# Fitting a nanobody to the strands of a bacterial sulfurtransferase

How does a binder grip a surface made mostly of β-strands, where greasy side chains lie among charged and polar ones? Covering the greasy groups is favorable, but burying a polar neighbor without a partner carries a cost. This site on a bacterial sulfurtransferase poses that problem.

Target: MTDHPLDTKGLQCPLPVLRARKAIRAIAIGETLTVEATDPGARKDFPAFCEATGNRLLSVGEQDGILRFVIERTA

Starting nanobody: EVQLLESGGGEVQPGGSLRLSCAASGFTFSDNYMHWYRQAPGKQREWVSTIDTEGATQYASSVKGRFTISRDNAKNTLYLQMSSLRAEDTAVYYCAKLGQSPNWRTVWMYWGQGTLVTVKP

Structure prediction before any mutation:
């Protein structure tokens, strides 16, 4: 899979999701967007974003206070 | 090394049921989203279902209401309960998990070898 990084560390709601909405439209269907975030609200926001936009959340991880969301563009 | 071993496939009549299992090893199962995909002959592999680490589930529209994904973290096992099976469900079913490089720049899927489900016409 072709993956596209998106750095939203240090940003707070609603900025990480707004950045992801723009970024996901710029990648091809079947490609992935990996979002790094530090806002704890991202844990709810990105699953909701994926459901609302019809894109697939493949993974959520955390390391050293940094959240990682891997999202496949399907729509 | 990551290993995913599917089982439970077979032949079934339309309207029938099967339960697929996937035995997982080589990673912390409870920390990972787990997925089912399938591939019909001559077609591209397609997503079927996902279960997250908290047990929340998502389904492709073509299987929603008929298939149930579940996991048993104590047994490191992923399940797919299939019911109301149709001829178009005939495919090799794959258990899958995401892999990612330590720097998070490379993404891939680990796949099992697959288990064949045949729904007789």
């Amino acid at each position: 899979m072709t993956d596209h990084p998106l750095d939203t560390k240090g940003l707070q709601c609603p900025l990480p999701v707004l950045r992801a909405r723009k970024a996901i439209r710029a990648i091809a269907i079947g490609e992935t967007l990996t979002v790094e975030a530090t806002d704890p609200g991202a844990r709810k926001d990105f699953p909701a974003f994926c459901e609302a936009t019809g894109n697939r959340l493949l993974s959520v991880g955390e390391q050293d206070g940094i959240l990682r969301f891997v999202i496949e563009r399907t729509a | 090394e990551v290993q995913l071993l599917e089982s439970g496939g077979g032949e079934v009549q339309p309207g029938g049921s099967l339960r697929l299992s996937c035995a997982a090893s080589g990673f912390t199962f409870s920390d990972n989203y787990m997925h089912w995909y399938r591939q019909a002959p001559g077609k591209q592999r397609e997503w079927v279902s996902t279960i997250d680490t908290e047990g929340a589930t998502q389904y492709a529209s073509s299987v929603k209401g008929r298939f149930t994904i579940s996991r048993d973290n104590a047994k490191n096992t992923l399940y797919l309960q299939m019911s109301s099976l149709r001829a178009e469900d005939t495919a090799v079913y794959y258990c899958a998990k995401l892999g990612q490089s330590p720097n998070w720049r490379t993404v891939w899927m680990y796949w099992g070898q697959g288990t064949l489900v045949t729904v007789k016409p």

Every structure and effect described here comes from a computer prediction of the interface, not from measurement. Numbering is sequential along each chain, not by antibody convention. Substitutions are always in the binder, and each round starts from the incumbent, the best design so far.

## 1. Positions 33, 35 and 107

Binder Y33 in CDR1 lies across target L57 through V60, H35 hydrogen-bonds to the backbone of target L58, and V107 in CDR3 touches target D3. What happens with Y33→V + H35→M + V107→K?

The variant ranks far worse and cannot be placed reliably on the target. Losing both a ring and a hydrogen bond may be responsible.

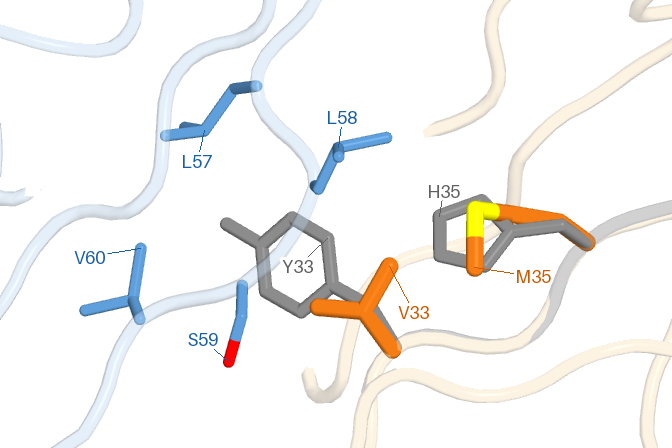
Y33→V + H35→M laid onto the earlier pose beside target L57 through V60, with old side chains gray, new ones orange and target residues blue. Only one of the repeated predictions is pictured each time, with dashes for its possible hydrogen bonds; the text goes by what most predictions agree on, which may be fewer bonds.

## 2. Positions 33 and 103

What about Y33→F + N103→D, removing the hydroxyl from that same ring and charging a residue with no steady contact?

This ranks better and becomes the incumbent. Binder F33 covers the same four residues, suggesting the hydroxyl is dispensable, while D103 still has no regular partner. Either substitution could supply the gain.

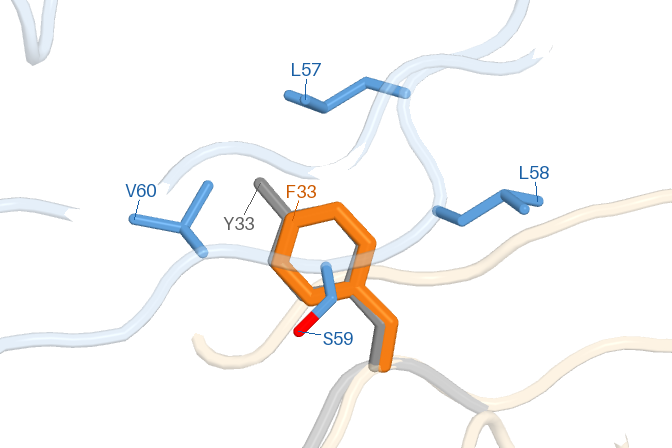
Y33→F beside target L57, L58, S59 and V60.

## 3. Positions 33, 35 and 105

Binder F33 and H35 both meet target L58, while R105 grazes target D3. How does F33→Y + H35→F + R105→N fare?

It is predicted to be very harmful, leaving no dependable pose. Tyrosine was tolerated at the start, so suspicion falls elsewhere, particularly on phenylalanine's inability to replace histidine's hydrogen bond.

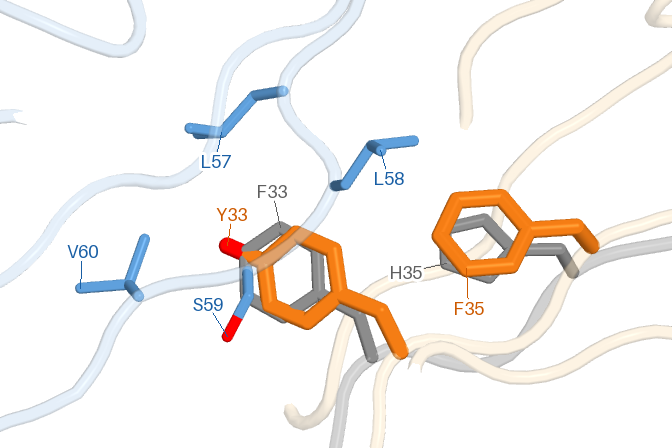
F33→Y + H35→F near target L57 through V60.

## 4. Positions 33, 50 and 107

Binder T50 brushes target L57, which F33 also covers. V107 rests on target D3 and V70 and shares a backbone hydrogen bond with target M1. What does F33→K + T50→L + V107→M do?

The set is expected to hurt badly, and placement becomes uncertain. A charged lysine plausibly suits the target's leucines and valine poorly.

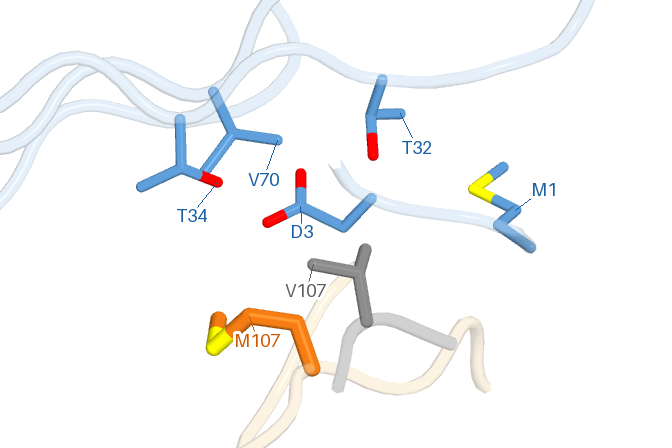
V107→M laid onto the earlier pose near target M1, D3 and V70.

## 5. Positions 50 and 100

Binder Q100 hydrogen-bonds to target T34, and T50 only skims target L57. Where does T50→M + Q100→F land?

It ranks worse. M50 stays marginal, and F100 settles on target V70. New contacts from binder W104 to target Q63 and from V107 to target M1 may not repay the lost bond.

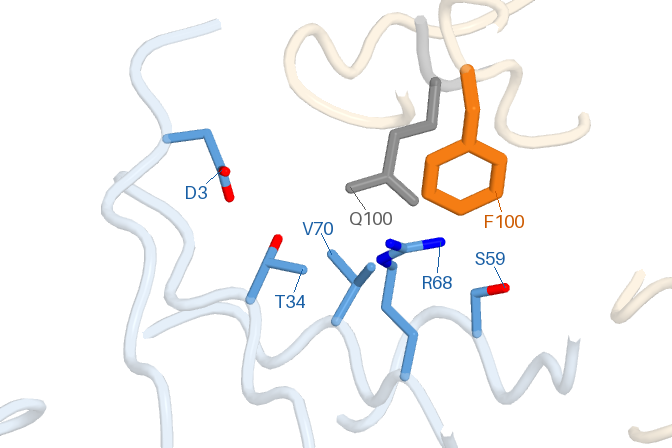
Q100→F among target T34, R68 and V70.

## 6. Positions 100 and 104

Binder W104 leans on target E36, I66 and R68, while Q100 bonds to target T34. What follows from Q100→Y + W104→R?

The pair is predicted to be harmful. Y100 lies against target R68 and V70, but R104 brings its positive charge near that same arginine, so repulsion probably contributes.

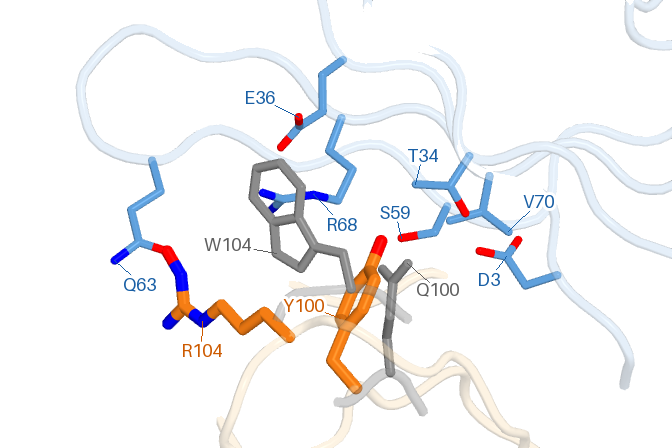
Q100→Y + W104→R near target E36, R68 and V70.

## 7. Positions 100 and 108

Binder W108 has no steady contact, unlike Q100 with its bond to target T34. Does Q100→Y + W108→D help or hurt?

It is expected to hurt. Y100 meets target R68 and D108 finds no partner, so the missing hydrogen bond may go uncompensated.

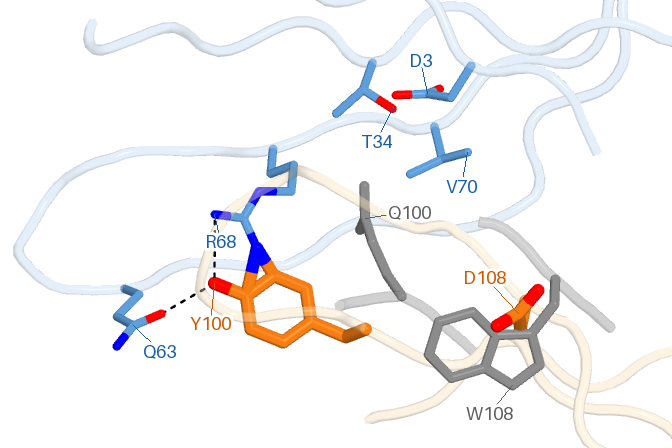
Q100→Y + W108→D with target D3, T34 and R68.

## 8. Positions 33, 100 and 107

Binder F33 covers target L57 through V60, Q100 bonds to target T34, and V107 meets target M1, D3 and V70. What comes of F33→S + Q100→Y + V107→F?

The design ranks far worse, with no trustworthy pose. Serine offers little nonpolar surface, and adding rings elsewhere apparently cannot make up for it.

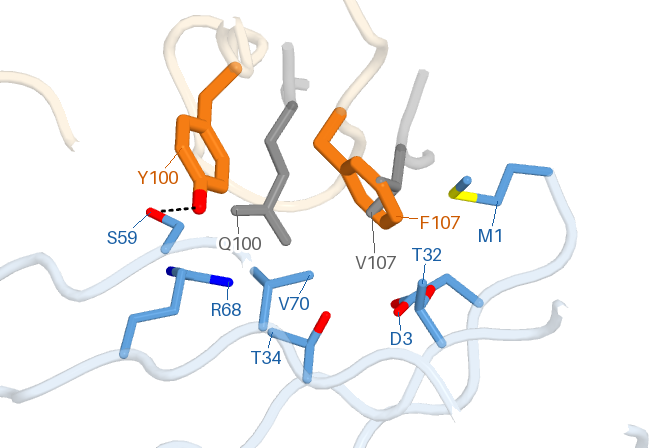
Q100→Y + V107→F near target M1, D3, T34 and V70.

## 9. Positions 56, 100 and 103

Binder A56 and D103 lack regular partners, while Q100 holds target T34. How about A56→L + Q100→F + D103→N?

The predicted effect is harmful. L56 and N103 make no steady contact, and F100 again exchanges the bond for contact with target V70, perhaps the same poor trade as in round 5.

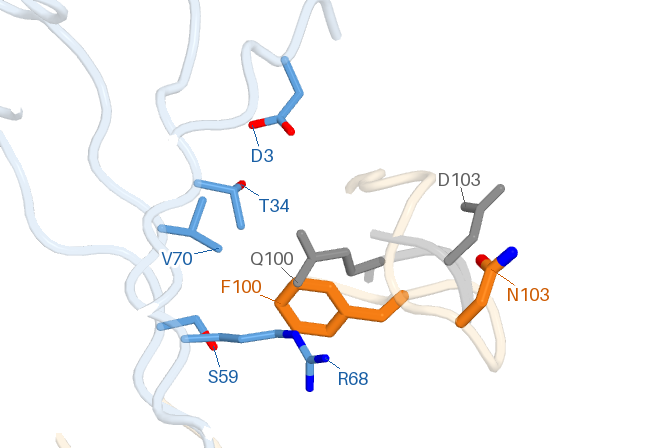
Q100→F + D103→N with target T34, R68 and V70.

## 10. Positions 56 and 100

And if A56→G + Q100→Y replaces that unengaged alanine and the glutamine bonded to target T34?

This ranks worse, so the round 2 design remains the incumbent. G56 gains no contact, while Y100 hydrogen-bonds to target S59 and touches V70. The new bond may be worth less than the old, or glycine may loosen CDR2.

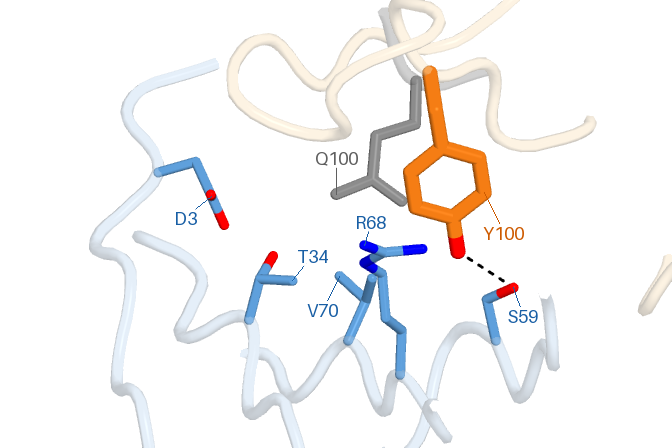
Q100→Y among target T34, S59 and V70.

## 11. Positions 33, 35 and 98

Binder F33, H35 and L98 all converge on target L58, and L98 also reaches target V70. What should we expect of F33→R + H35→Q + L98→W?

It is expected to hurt greatly, and no convincing complex emerges. Added charge and bulk probably disrupt the fit around the target leucine.

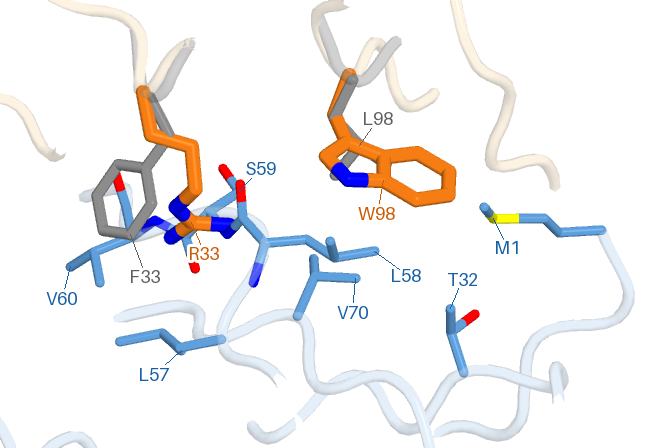
F33→R + L98→W laid onto the earlier pose near target L58, V60 and V70.

## 12. Positions 35, 100 and 107

Binder H35, Q100 and V107 hydrogen-bond to target L58, T34 and M1, respectively. How does H35→I + Q100→E + V107→Y compare?

It ranks far worse and has no reliable placement. Every variant replacing H35 shares that fate, which suggests the histidine matters, although it never changes alone.

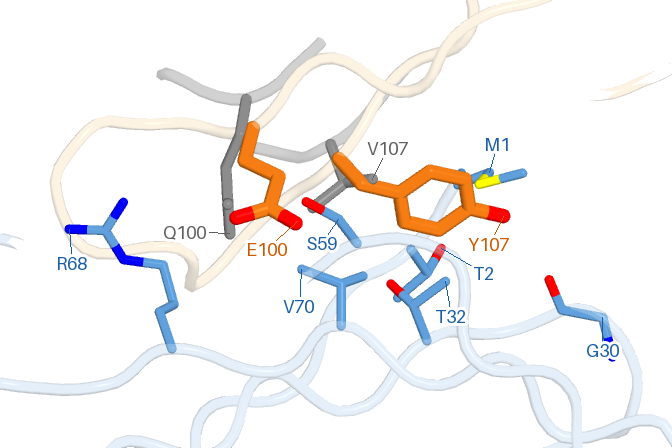
Q100→E + V107→Y laid onto the earlier pose near target M1, R68 and V70.

## 13. Positions 100, 101 and 108

Binder Q100 bonds to target T34, while neither S101 nor W108 has a steady partner. What does Q100→Y + S101→D + W108→D bring?

It ranks far better, and all three substitutions enter the incumbent. Y100 lies against target T34 and R68. Binder V107 now presses against target M1, which D108 grazes, while binder M109 leaves it and W104 leaves target R68.

Round 7 differs only in lacking S101→D, so that substitution makes the difference in this background. Yet D101 has no steady contact to explain it. It may shape CDR3 so that its neighbors sit better.

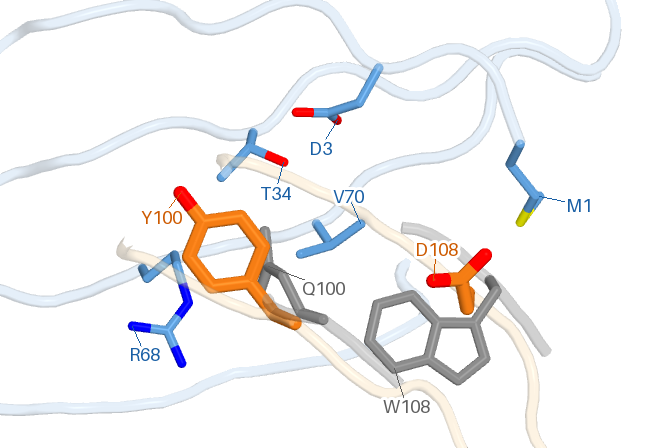
Q100→Y + W108→D near target M1, T34 and R68.

## 14. Positions 31, 100 and 108

Binder D31 and D108 lightly touch target V60 and M1, respectively, and Y100 covers target T34 and R68. What happens with D31→I + Y100→F + D108→P?

The combination is predicted to be very harmful, and the pose becomes uncertain. Proline could distort the backbone beside V107, though the lost hydroxyl or charges might also matter.

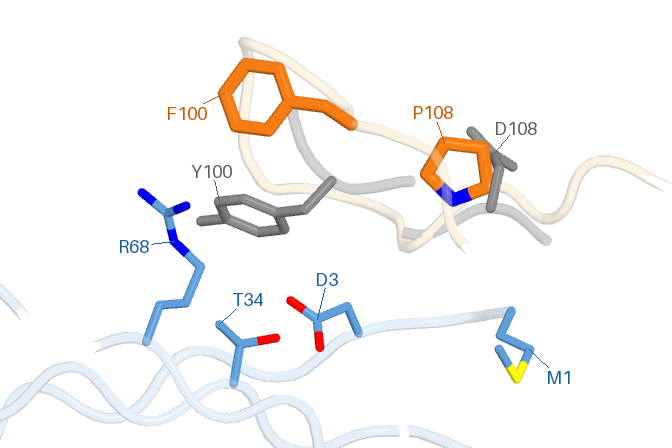
Y100→F + D108→P with target M1, D3, T34 and R68.

## 15. Positions 33, 58 and 108

Binder F33 spans target L57 through V60, binder Q58 has no regular contact, and D108 brushes target M1. Where does F33→I + Q58→N + D108→N leave us?

The variant ranks far worse. I33 misses target V60, neither asparagine makes steady contact, and binder V107 loses its backbone bond to target M1. Position 33 may need a ring's reach, but the damage cannot be assigned to one substitution.

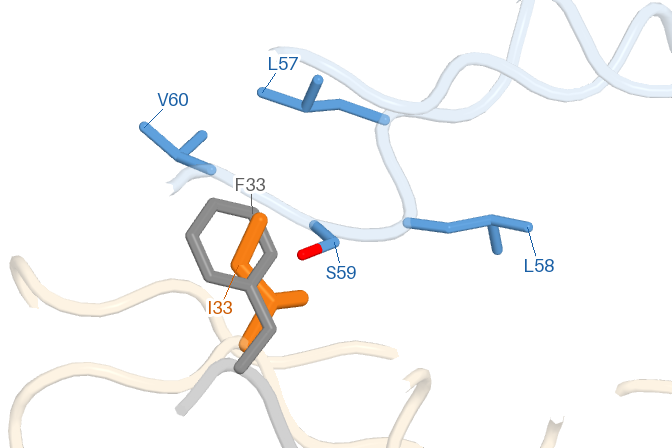
F33→I beside target L57, L58, S59 and V60.

## 16. Positions 58 and 100

With binder Q58 unengaged and Y100 resting on target T34 and R68, what does Q58→L + Y100→K do?

It is expected to hurt severely, with no credible pose. Lysine removes the ring and would put positive charge near the target arginine, a plausible echo of round 6.

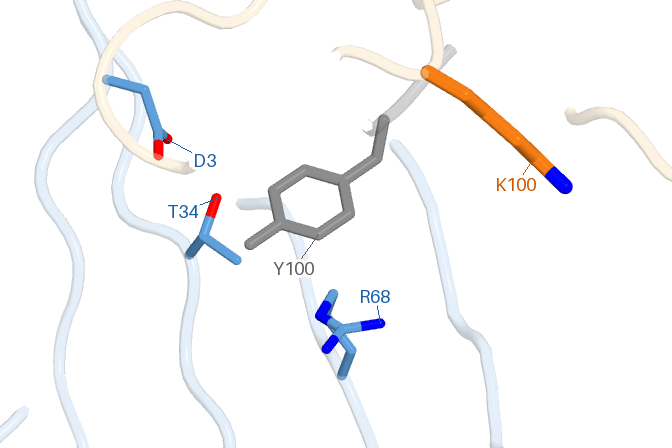
Y100→K near target D3, T34 and R68.

## 17. Positions 56, 98 and 100

Binder L98 touches target L58, S59 and V70, Y100 meets target T34 and R68, and A56 has no steady partner. How does A56→L + L98→V + Y100→Q turn out?

It ranks far worse. L56 stays unengaged, V98 loses target V70, and Q100 touches that valine without recovering its bond to target T34. Binder W104 picks up target T34 and R68, and M109 replaces V107 in packing against target M1. Shorter or slimmer side chains seem to let CDR3 settle less favorably.

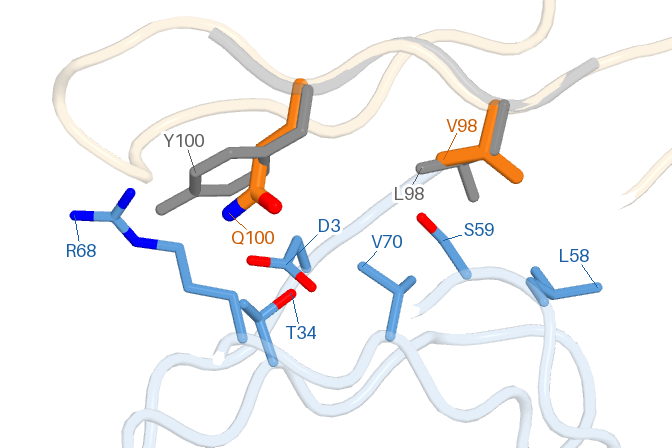
L98→V + Y100→Q among target T34, L58, R68 and V70.

## What does this target want?

The best design comes from round 13 and ranks far better than the start, with a moderately confident predicted interface. It carries Y33→F + Q100→Y + S101→D + N103→D + W108→D.

Final nanobody: EVQLLESGGGEVQPGGSLRLSCAASGFTFSDNFMHWYRQAPGKQREWVSTIDTEGATQYASSVKGRFTISRDNAKNTLYLQMSSLRAEDTAVYYCAKLGYDPDWRTVDMYWGQGTLVTVKP

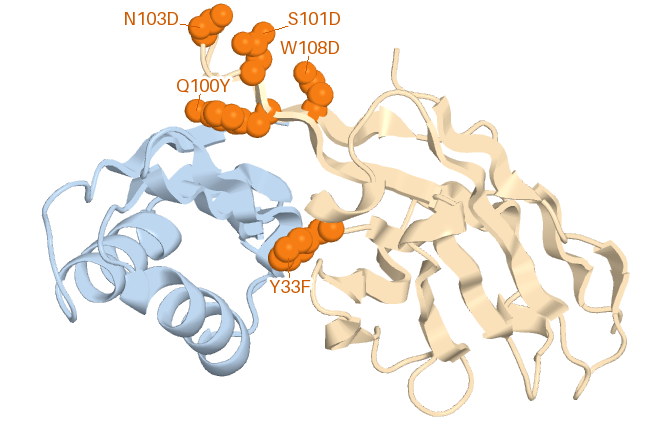
The final complex, with the target pale blue, the binder pale orange and side chains that differ from the start as orange spheres.

The predictions favor an aromatic ring at binder position 33 spanning target L57 through V60, histidine at 35 bonding to the backbone of target L58, and leucine at 98 bridging target L58 and V70. Binder W47, never varied, rests on target R56. Valine at 107 suits target M1, D3 and V70 while its backbone bonds to M1. Tyrosine at 100, against target T34 and R68, comes out ahead only alongside aspartates at 101 and 108.

They disfavor small or charged residues at binder position 33, replacement of H35 or V107, and positive charge near target R68. Because the substitutions come in groups, these warnings are inferences about each position.